Interviewer: How does a small protein grip a surface that mixes greasy side chains, charges and an exposed strand edge? That is the problem posed by this site on an IDEAL domain-containing protein from Mogibacterium.

The target sequence is: MEKDIRQSITDYKMPRYICEILCNHYAKAFLDMTIICENDTYIFSYDKKNKRRLVYRELTEIDKLQLVLTLIMINDNNCQMLIGAERYLIEPELIYSVRNRTDYNSIGILFYPDTTMTPFNIKLIRFMDKIGTKNKKKAINCFELIKDELAKNEIYRAKSIAEKNLNRFLNEKVV

The 66-residue starting minibinder is: VRRFTKSSPASSAGLPLLIRVARLEAQKEVDAEEEKMTPEERAAAAAERFARLEAVVDELYELMRS

Computed backbone of the complex, before any changes:
Amino acid sequence: MEKDIRQSITDYKMPRYICEILCNHYAKAFLDMTIICENDTYIFSYDKKNKRRLVYRELTEIDKLQLVLTLIMINDNNCQMLIGAERYLIEPELIYSVRNRTDYNSIGILFYPDTTMTPFNIKLIRFMDKIGTKNKKKAINCFELIKDELAKNEIYRAKSIAEKNLNRFLNEKVV
Amino acid sequence: VRRFTKSSPASSAGLPLLIRVARLEAQKEVDAEEEKMTPEERAAAAAERFARLEAVVDELYELMRS
Repeated sequence: MEKDIRQSITDYKMPRYICEILCNHYAKAFLDMTIICENDTYIFSYDKKNKRRLVYRELTEIDKLQLVLTLIMINDNNCQMLIGAERYLIEPELIYSVRNRTDYNSIGILFYPDTTMTPFNIKLIRFMDKIGTKNKKKAINCFELIKDELAKNEIYRAKSIAEKNLNRFLNEKVV
Repeated sequence: VRRFTKSSPASSAGLPLLIRVARLEAQKEVDAEEEKMTPEERAAAAAERFARLEAVVDELYELMRS
């Protein structure tokens, strides 16, 4: 039996095409939703299906790196649908997953409007600080390299660093 | 009161294509100007273009629905 989640926000405007993209699930990283708009009030109703909130204490450092890469890939895909990351929050408690996996196909984001319109690179840095600072060891330099590139708004360079290091770590694990 | 639910494919199926075409047209003009900019200038220009594209797509989608 599915559990529904509801959120509402007042004094907010969102382009209609974004509402259509979200409710038709053309931006597949977001949880399925319906939207009711009445007098500058939006009511979002979500269906998490078989996803549950991501449990961060169970994530390895490799899982966290994969999560960062996943969020960059999600941003790329959402921008192709003309939904900029400034429109929605990227917060640890809004990330859902199938079986606590962190790959692109397992992650779902609860779309929560961001009225501050904070750009993606800033949001991702803050997100990384929230999840990485508790479990991050100094020896894992790729997180700092990724944040350094994000701070310069070099998102594709940050993505490349994440990809290369994730591949290296996964190959080392196999051996 | 407006309600947005998952619609039949025929009612909104053109929206992803509309967005893709709009982004491709806007990109043609960007290539000529980007070589003159610092990274900071390029980022600011991209954000402004993104916002303008949102407005254009929103307007075009409303016209398609009428």

Designer: The binder lays a short strand alongside the target's I35 and C37, runs a loop past its N24 and Y26, and sets two helices against its Y17, M81 and L82. All structures and outcomes here are computed predictions, with no lab measurement behind them. Each variant is compared with the parent sequence, meaning the best design so far.

Interviewer: True or false: S12D, in the binder's loop, changes binding very little.

Designer: True, as predicted. Aspartate keeps the serine's hydrogen bond to the target's N24 and the backbone hydrogen bond with its Y26. It also brings a negative charge near the target's E20, with no evident net cost. The parent sequence stays.

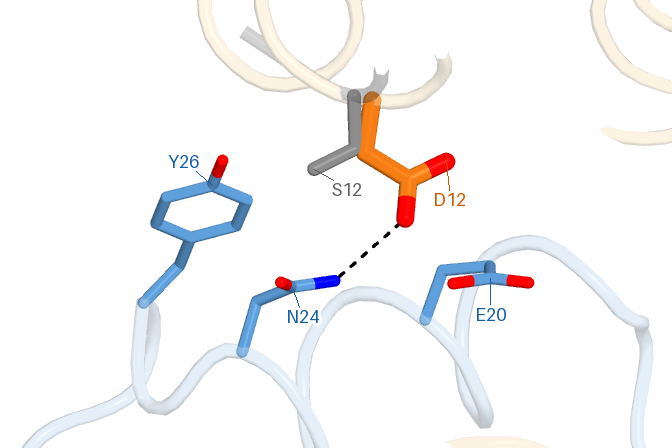
S12D near the target's E20, N24 and Y26, with the old side chain gray, the new one orange and target residues blue. Only one of the repeated predictions is pictured each time, with dashes for its possible hydrogen bonds; the discussion ignores those that don't recur across predictions.

Interviewer: Could S12T weaken the interaction?

Designer: Unlikely; it should stay similar. Threonine rests against the target's N24 instead of hydrogen bonding to it, and makes a hydrogen bond to the target's Y26. The loop seems to tolerate different polar arrangements, and the parent sequence is unchanged.

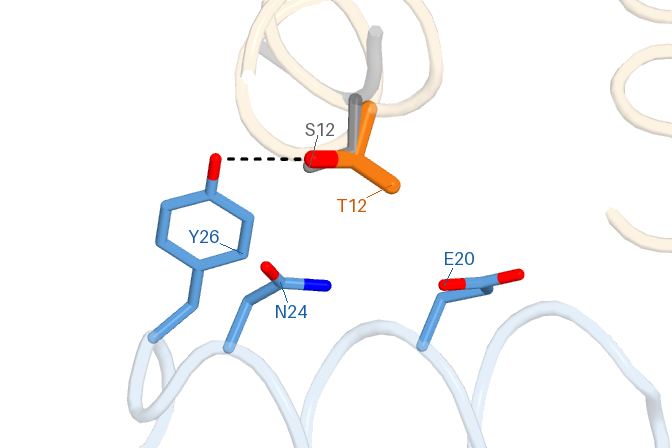
S12T beside the target's E20, N24 and Y26.

Interviewer: Tell me whether L53D with E54Y, in the second helix, gains or loses affinity.

Designer: It loses a great deal of predicted affinity and is dropped. In the parent sequence, both binder residues touch the target's L82, and E54 also meets its Y17 and forms a salt bridge with its R87. The variant cannot be placed reliably, so its contacts are unknown. Putting a charge against leucine and removing a salt bridge are both plausible causes.

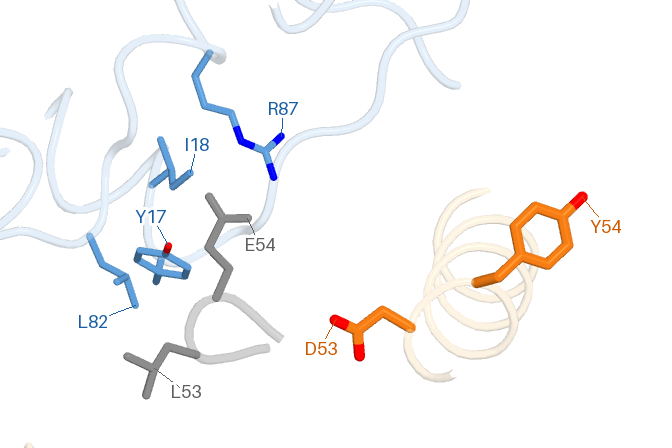
L53D and E54Y laid onto the earlier design's pose, near the target's Y17, L82 and R87.

Interviewer: Do L15F and R65E cost us anything in binding?

Designer: Yes, predicted binding falls sharply, so neither is kept. The binder's L15, in the first helix, nestles against the target's Y17 and I21, where a phenyl ring may be too bulky. Reversing the charge of the binder's R65 looks sensible beside the target's R16, but with no dependable pose I cannot separate the effects.

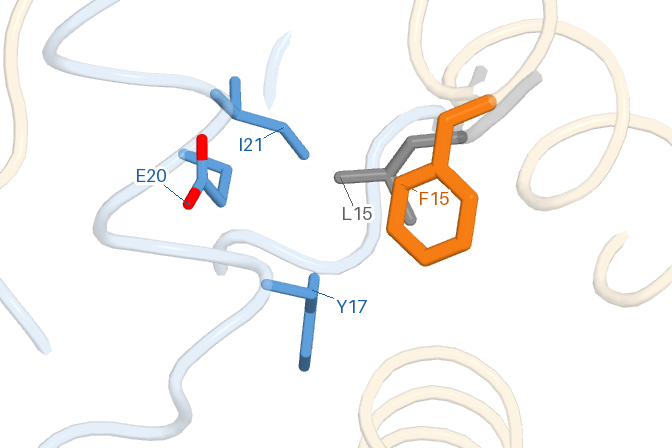
L15F with the target's Y17, E20 and I21.

Interviewer: Is the variant with R3W, F4W and F50S going to bind worse?

Designer: Yes, far worse in the prediction, and it is discarded without a trustworthy pose. On the binder's strand, R3 lies against the target's I36, while F4 fits among its R16, C19, E20, C23 and I35. The binder's F50, in the second helix, covers the target's C79 and L82 through G84. Tryptophan may crowd the first patch, and serine would leave the second largely bare.

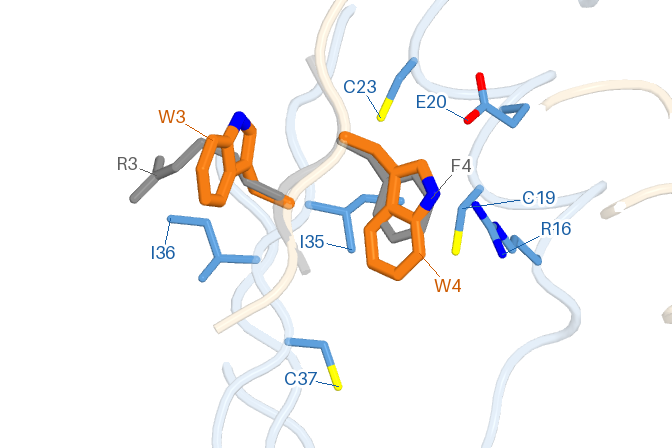
F4W and R3W among the target's C19, C23, I35 and I36.

Interviewer: Would S12A be a step backward?

Designer: No, a predicted step forward, and it becomes the parent sequence. Alanine gives up the hydrogen bonds with the target's N24 and Y26 and touches its E20 instead. Since serine, aspartate and threonine fare alike, I infer that polar bonds here earn little over bonding with water, and that a small methyl group sits more easily.

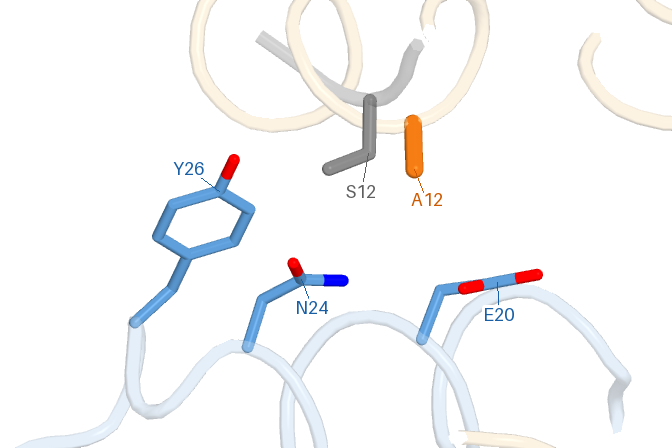
S12A near the target's E20, N24 and Y26.

Interviewer: True or false: R3V with D58E changes binding very little.

Designer: False; predicted binding improves, and both are carried forward. In the second helix, the binder's D58 touches the target's P15 and Y17 and hydrogen bonds to its R16 backbone. The longer glutamate keeps all that, leans on R16 and reaches the Y17 backbone too. Valine suits a strand, though it only grazes the target's I35 and I36, and the binder's E62 loses its salt bridge with the target's R16. The glutamate's reach is an appealing explanation, but neither mutation is tested alone.

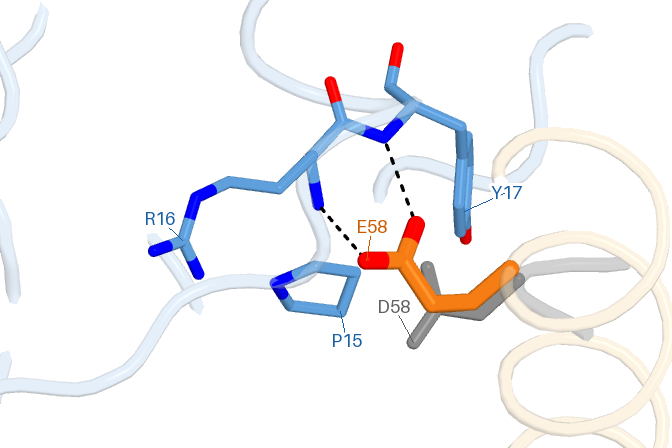
D58E beside the target's P15, R16 and Y17.

Interviewer: Could R2I, P39A and L53V together weaken the interaction?

Designer: Yes, they likely weaken it, and none is retained. Isoleucine removes the binder's positive charge beside the target's R16 and preserves the backbone pairing with its C37, but no longer touches R16. Valine still meets the target's L82, perhaps less fully than leucine. Alanine, replacing a second-helix proline with no lasting contact, just brushes the target's E154. The contacts single out no cause.

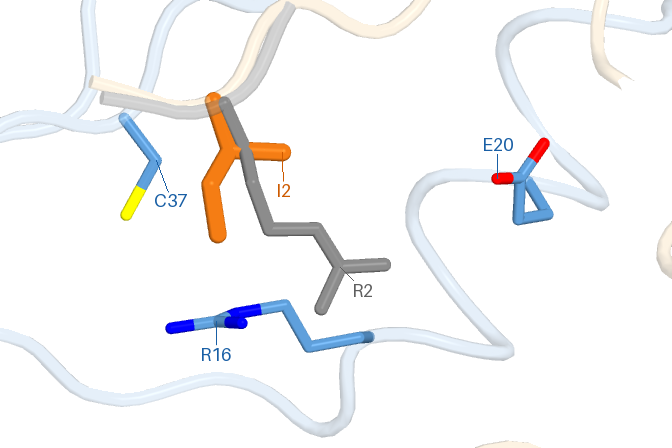
R2I with the target's R16, E20 and C37.

Interviewer: Tell me whether R2Q with P39T gains or loses affinity.

Designer: It loses predicted affinity, so the parent sequence stands. Glutamine swaps repulsion from the target's R16 for a hydrogen bond and keeps the pairing with its C37, while threonine skims its E154. Those contacts don't explain the loss. This variant and the previous one both remove the binder's P39, which might matter for its own shape.

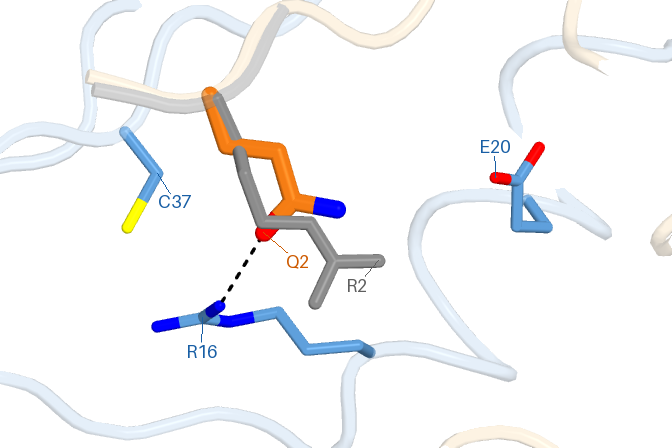
R2Q with the target's R16, E20 and C37.

Interviewer: Do K6R, F50Y and E62D cost us anything?

Designer: Yes, some predicted binding is lost, and they are set aside. Where the binder's loop lysine only grazes the target, arginine gains a backbone hydrogen bond with the target's C23, contact with its H25 and a salt bridge with its D32. Aspartate, in the second helix, forms a salt bridge with the target's R16. However, tyrosine hydrogen bonds to the target's G84 backbone while losing its C79, and the binder's E58 slips off the target's Y17. The added polar bonds may not repay the lost packing.

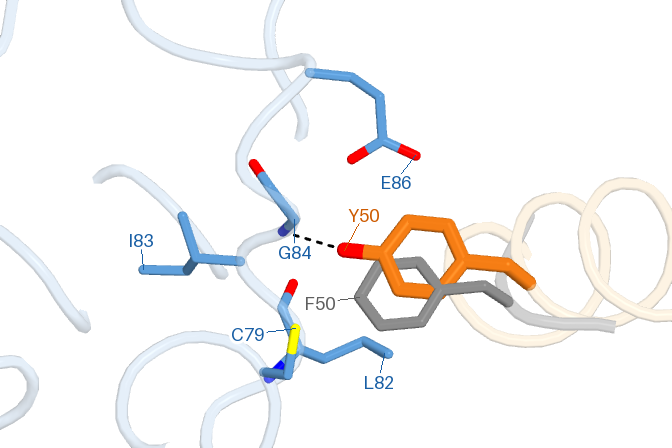
F50Y near the target's C79, L82 and G84.

Interviewer: Is the F4M and K6I variant going to bind worse?

Designer: Yes, it is expected to bind much worse and goes no further. Methionine loses the ring's snug seat and the backbone hydrogen bond with the target's I35, making only faint contact with I35 and I36. Isoleucine trades the lysine's glancing contacts for one with the target's E20. The binder's V1 and R2 also lose contacts, suggesting that the strand shifts without its aromatic anchor.

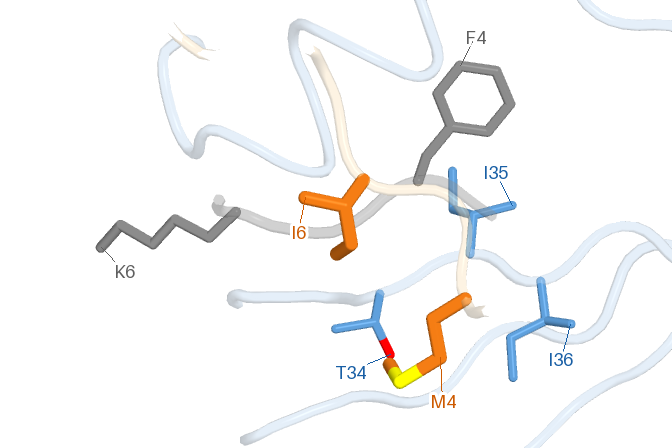
F4M and K6I, with the old binder laid onto the new pose, near the target's T34, I35 and I36.

Interviewer: Would A13I, A22L and V56E be a step backward?

Designer: No, the prediction makes them a step forward, and all three join the parent sequence. They sit in the loop, first helix and second helix respectively. None holds a lasting contact with the target, and position 13 even loses its light touch on the target's Y26. The binder's I19 does gain contact with the target's L82. Direct contacts don't explain the gain, which may come from how the binder's helices settle.

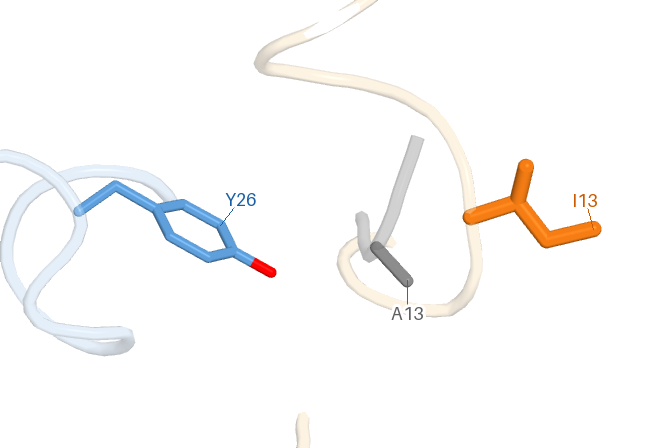
A13I near the target's Y26.

Interviewer: True or false: V1Y, F4L and R23F together change binding very little.

Designer: False; modelled binding deteriorates badly, and we keep the parent sequence. Tyrosine touches the target's E38 as valine does. In the first helix, phenylalanine keeps the arginine's contact with the target's Q80 but exchanges its L82 for C79. Leucine preserves the backbone bond with the target's I35, yet its side chain reaches only the target's C19. I suspect it underfills the ring's space, though the other mutations may contribute.

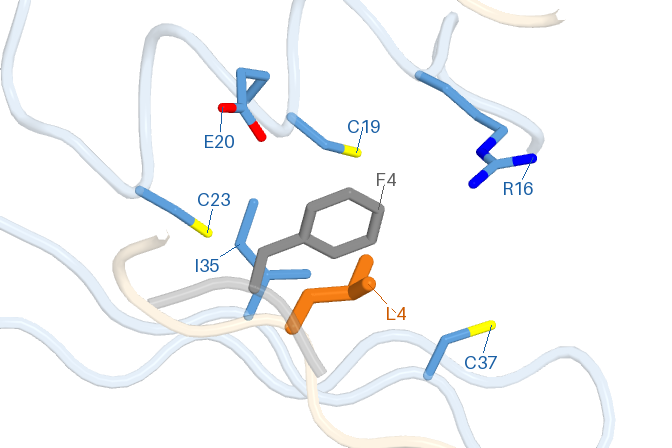
F4L among the target's R16, C19, C23 and I35.

Interviewer: Could F50L with E58M weaken the interaction?

Designer: Yes, it likely weakens it greatly, and the pair is not adopted. There is no reliable pose to inspect. Leucine offers less surface than phenylalanine to the target's C79, L82 and G84, and methionine cannot reproduce the glutamate's hydrogen bonds to the target's R16 and Y17 backbone. Either could account for the drop.

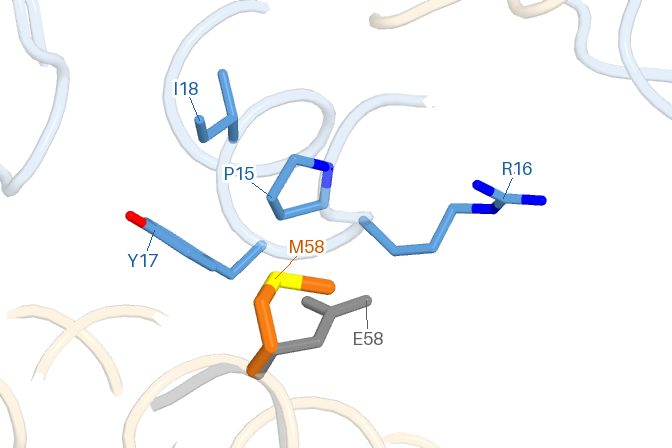
E58M laid onto the earlier design's pose, beside the target's P15, R16 and Y17.

Interviewer: Tell me whether R2E with E62L gains or loses affinity.

Designer: It gains predicted affinity and becomes the parent sequence. Glutamate at position 2 turns repulsion from the target's R16 into a salt bridge, keeping the backbone pairing with its C37. Leucine at position 62 lies along the same arginine, as the old glutamate does, and may suit its hydrocarbon stem. The pair seems to serve both parts of that side chain, but the credit cannot be divided.

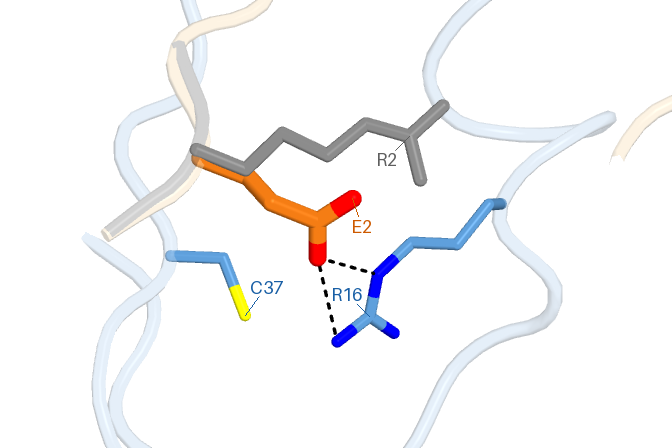
R2E with the target's R16 and C37.

Interviewer: Do T5N and F50H cost us anything?

Designer: Yes, a large share of predicted binding, so both are left out. Asparagine, just past the strand, touches the target's T34 as threonine does. Histidine keeps the target's L82 and hydrogen bonds to its E86, but loses its C79 and G84. The binder's I19 and R23 also come away from that leucine. As with tyrosine, a more polar ring may be a poor cover for this patch.

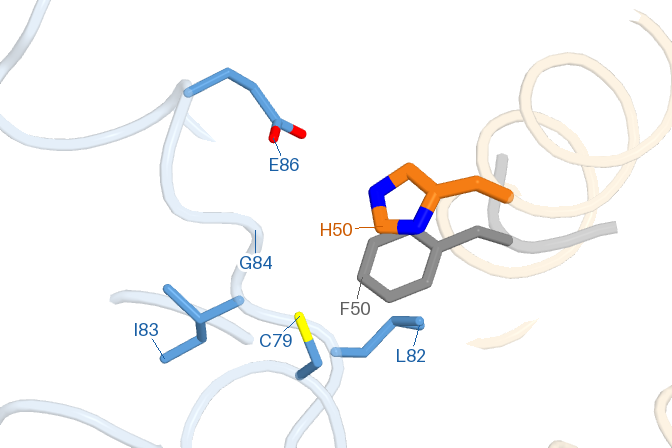
F50H near the target's C79, L82, G84 and E86.

Interviewer: Which design comes out best overall?

Designer: The one carrying R2E, R3V, S12A, A13I, A22L, V56E, D58E and E62L. Its interface is confidently modelled, and it is predicted to bind far better than the start.

Its sequence is: VEVFTKSSPASAIGLPLLIRVLRLEAQKEVDAEEEKMTPEERAAAAAERFARLEAEVEELYLLMRS

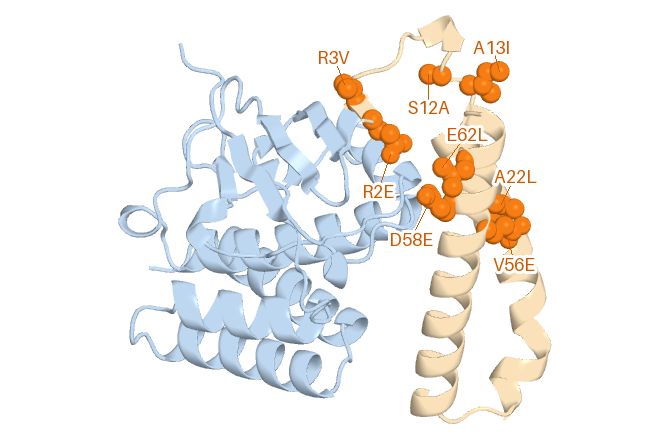
The final complex, with the target pale blue, the binder pale orange and side chains that differ from the start as orange spheres.

Interviewer: So what does this target want from a binder?

Designer: The predictions favor a strand paired with the target's I35 and C37, and phenylalanines at binder positions 4 and 50, one against the target's C19, C23 and I35, the other over its C79, L82 and G84. Every variant replacing either ring fares worse, though always alongside other mutations. The binder's aliphatic L15, I19, L53 and V57 cover the surface around the target's Y17 and L82.

Around the target's R16, the favored combination is glutamate at binder position 2 for the charge, glutamate at 58 for the backbone and leucine at 62 for the stem. The binder's E54 pairs with the target's R87, and alanine is preferred at binder position 12. The predictions argue against resizing the aromatic anchors, putting charge on the hydrophobic face, or trading close packing for extra polar bonds.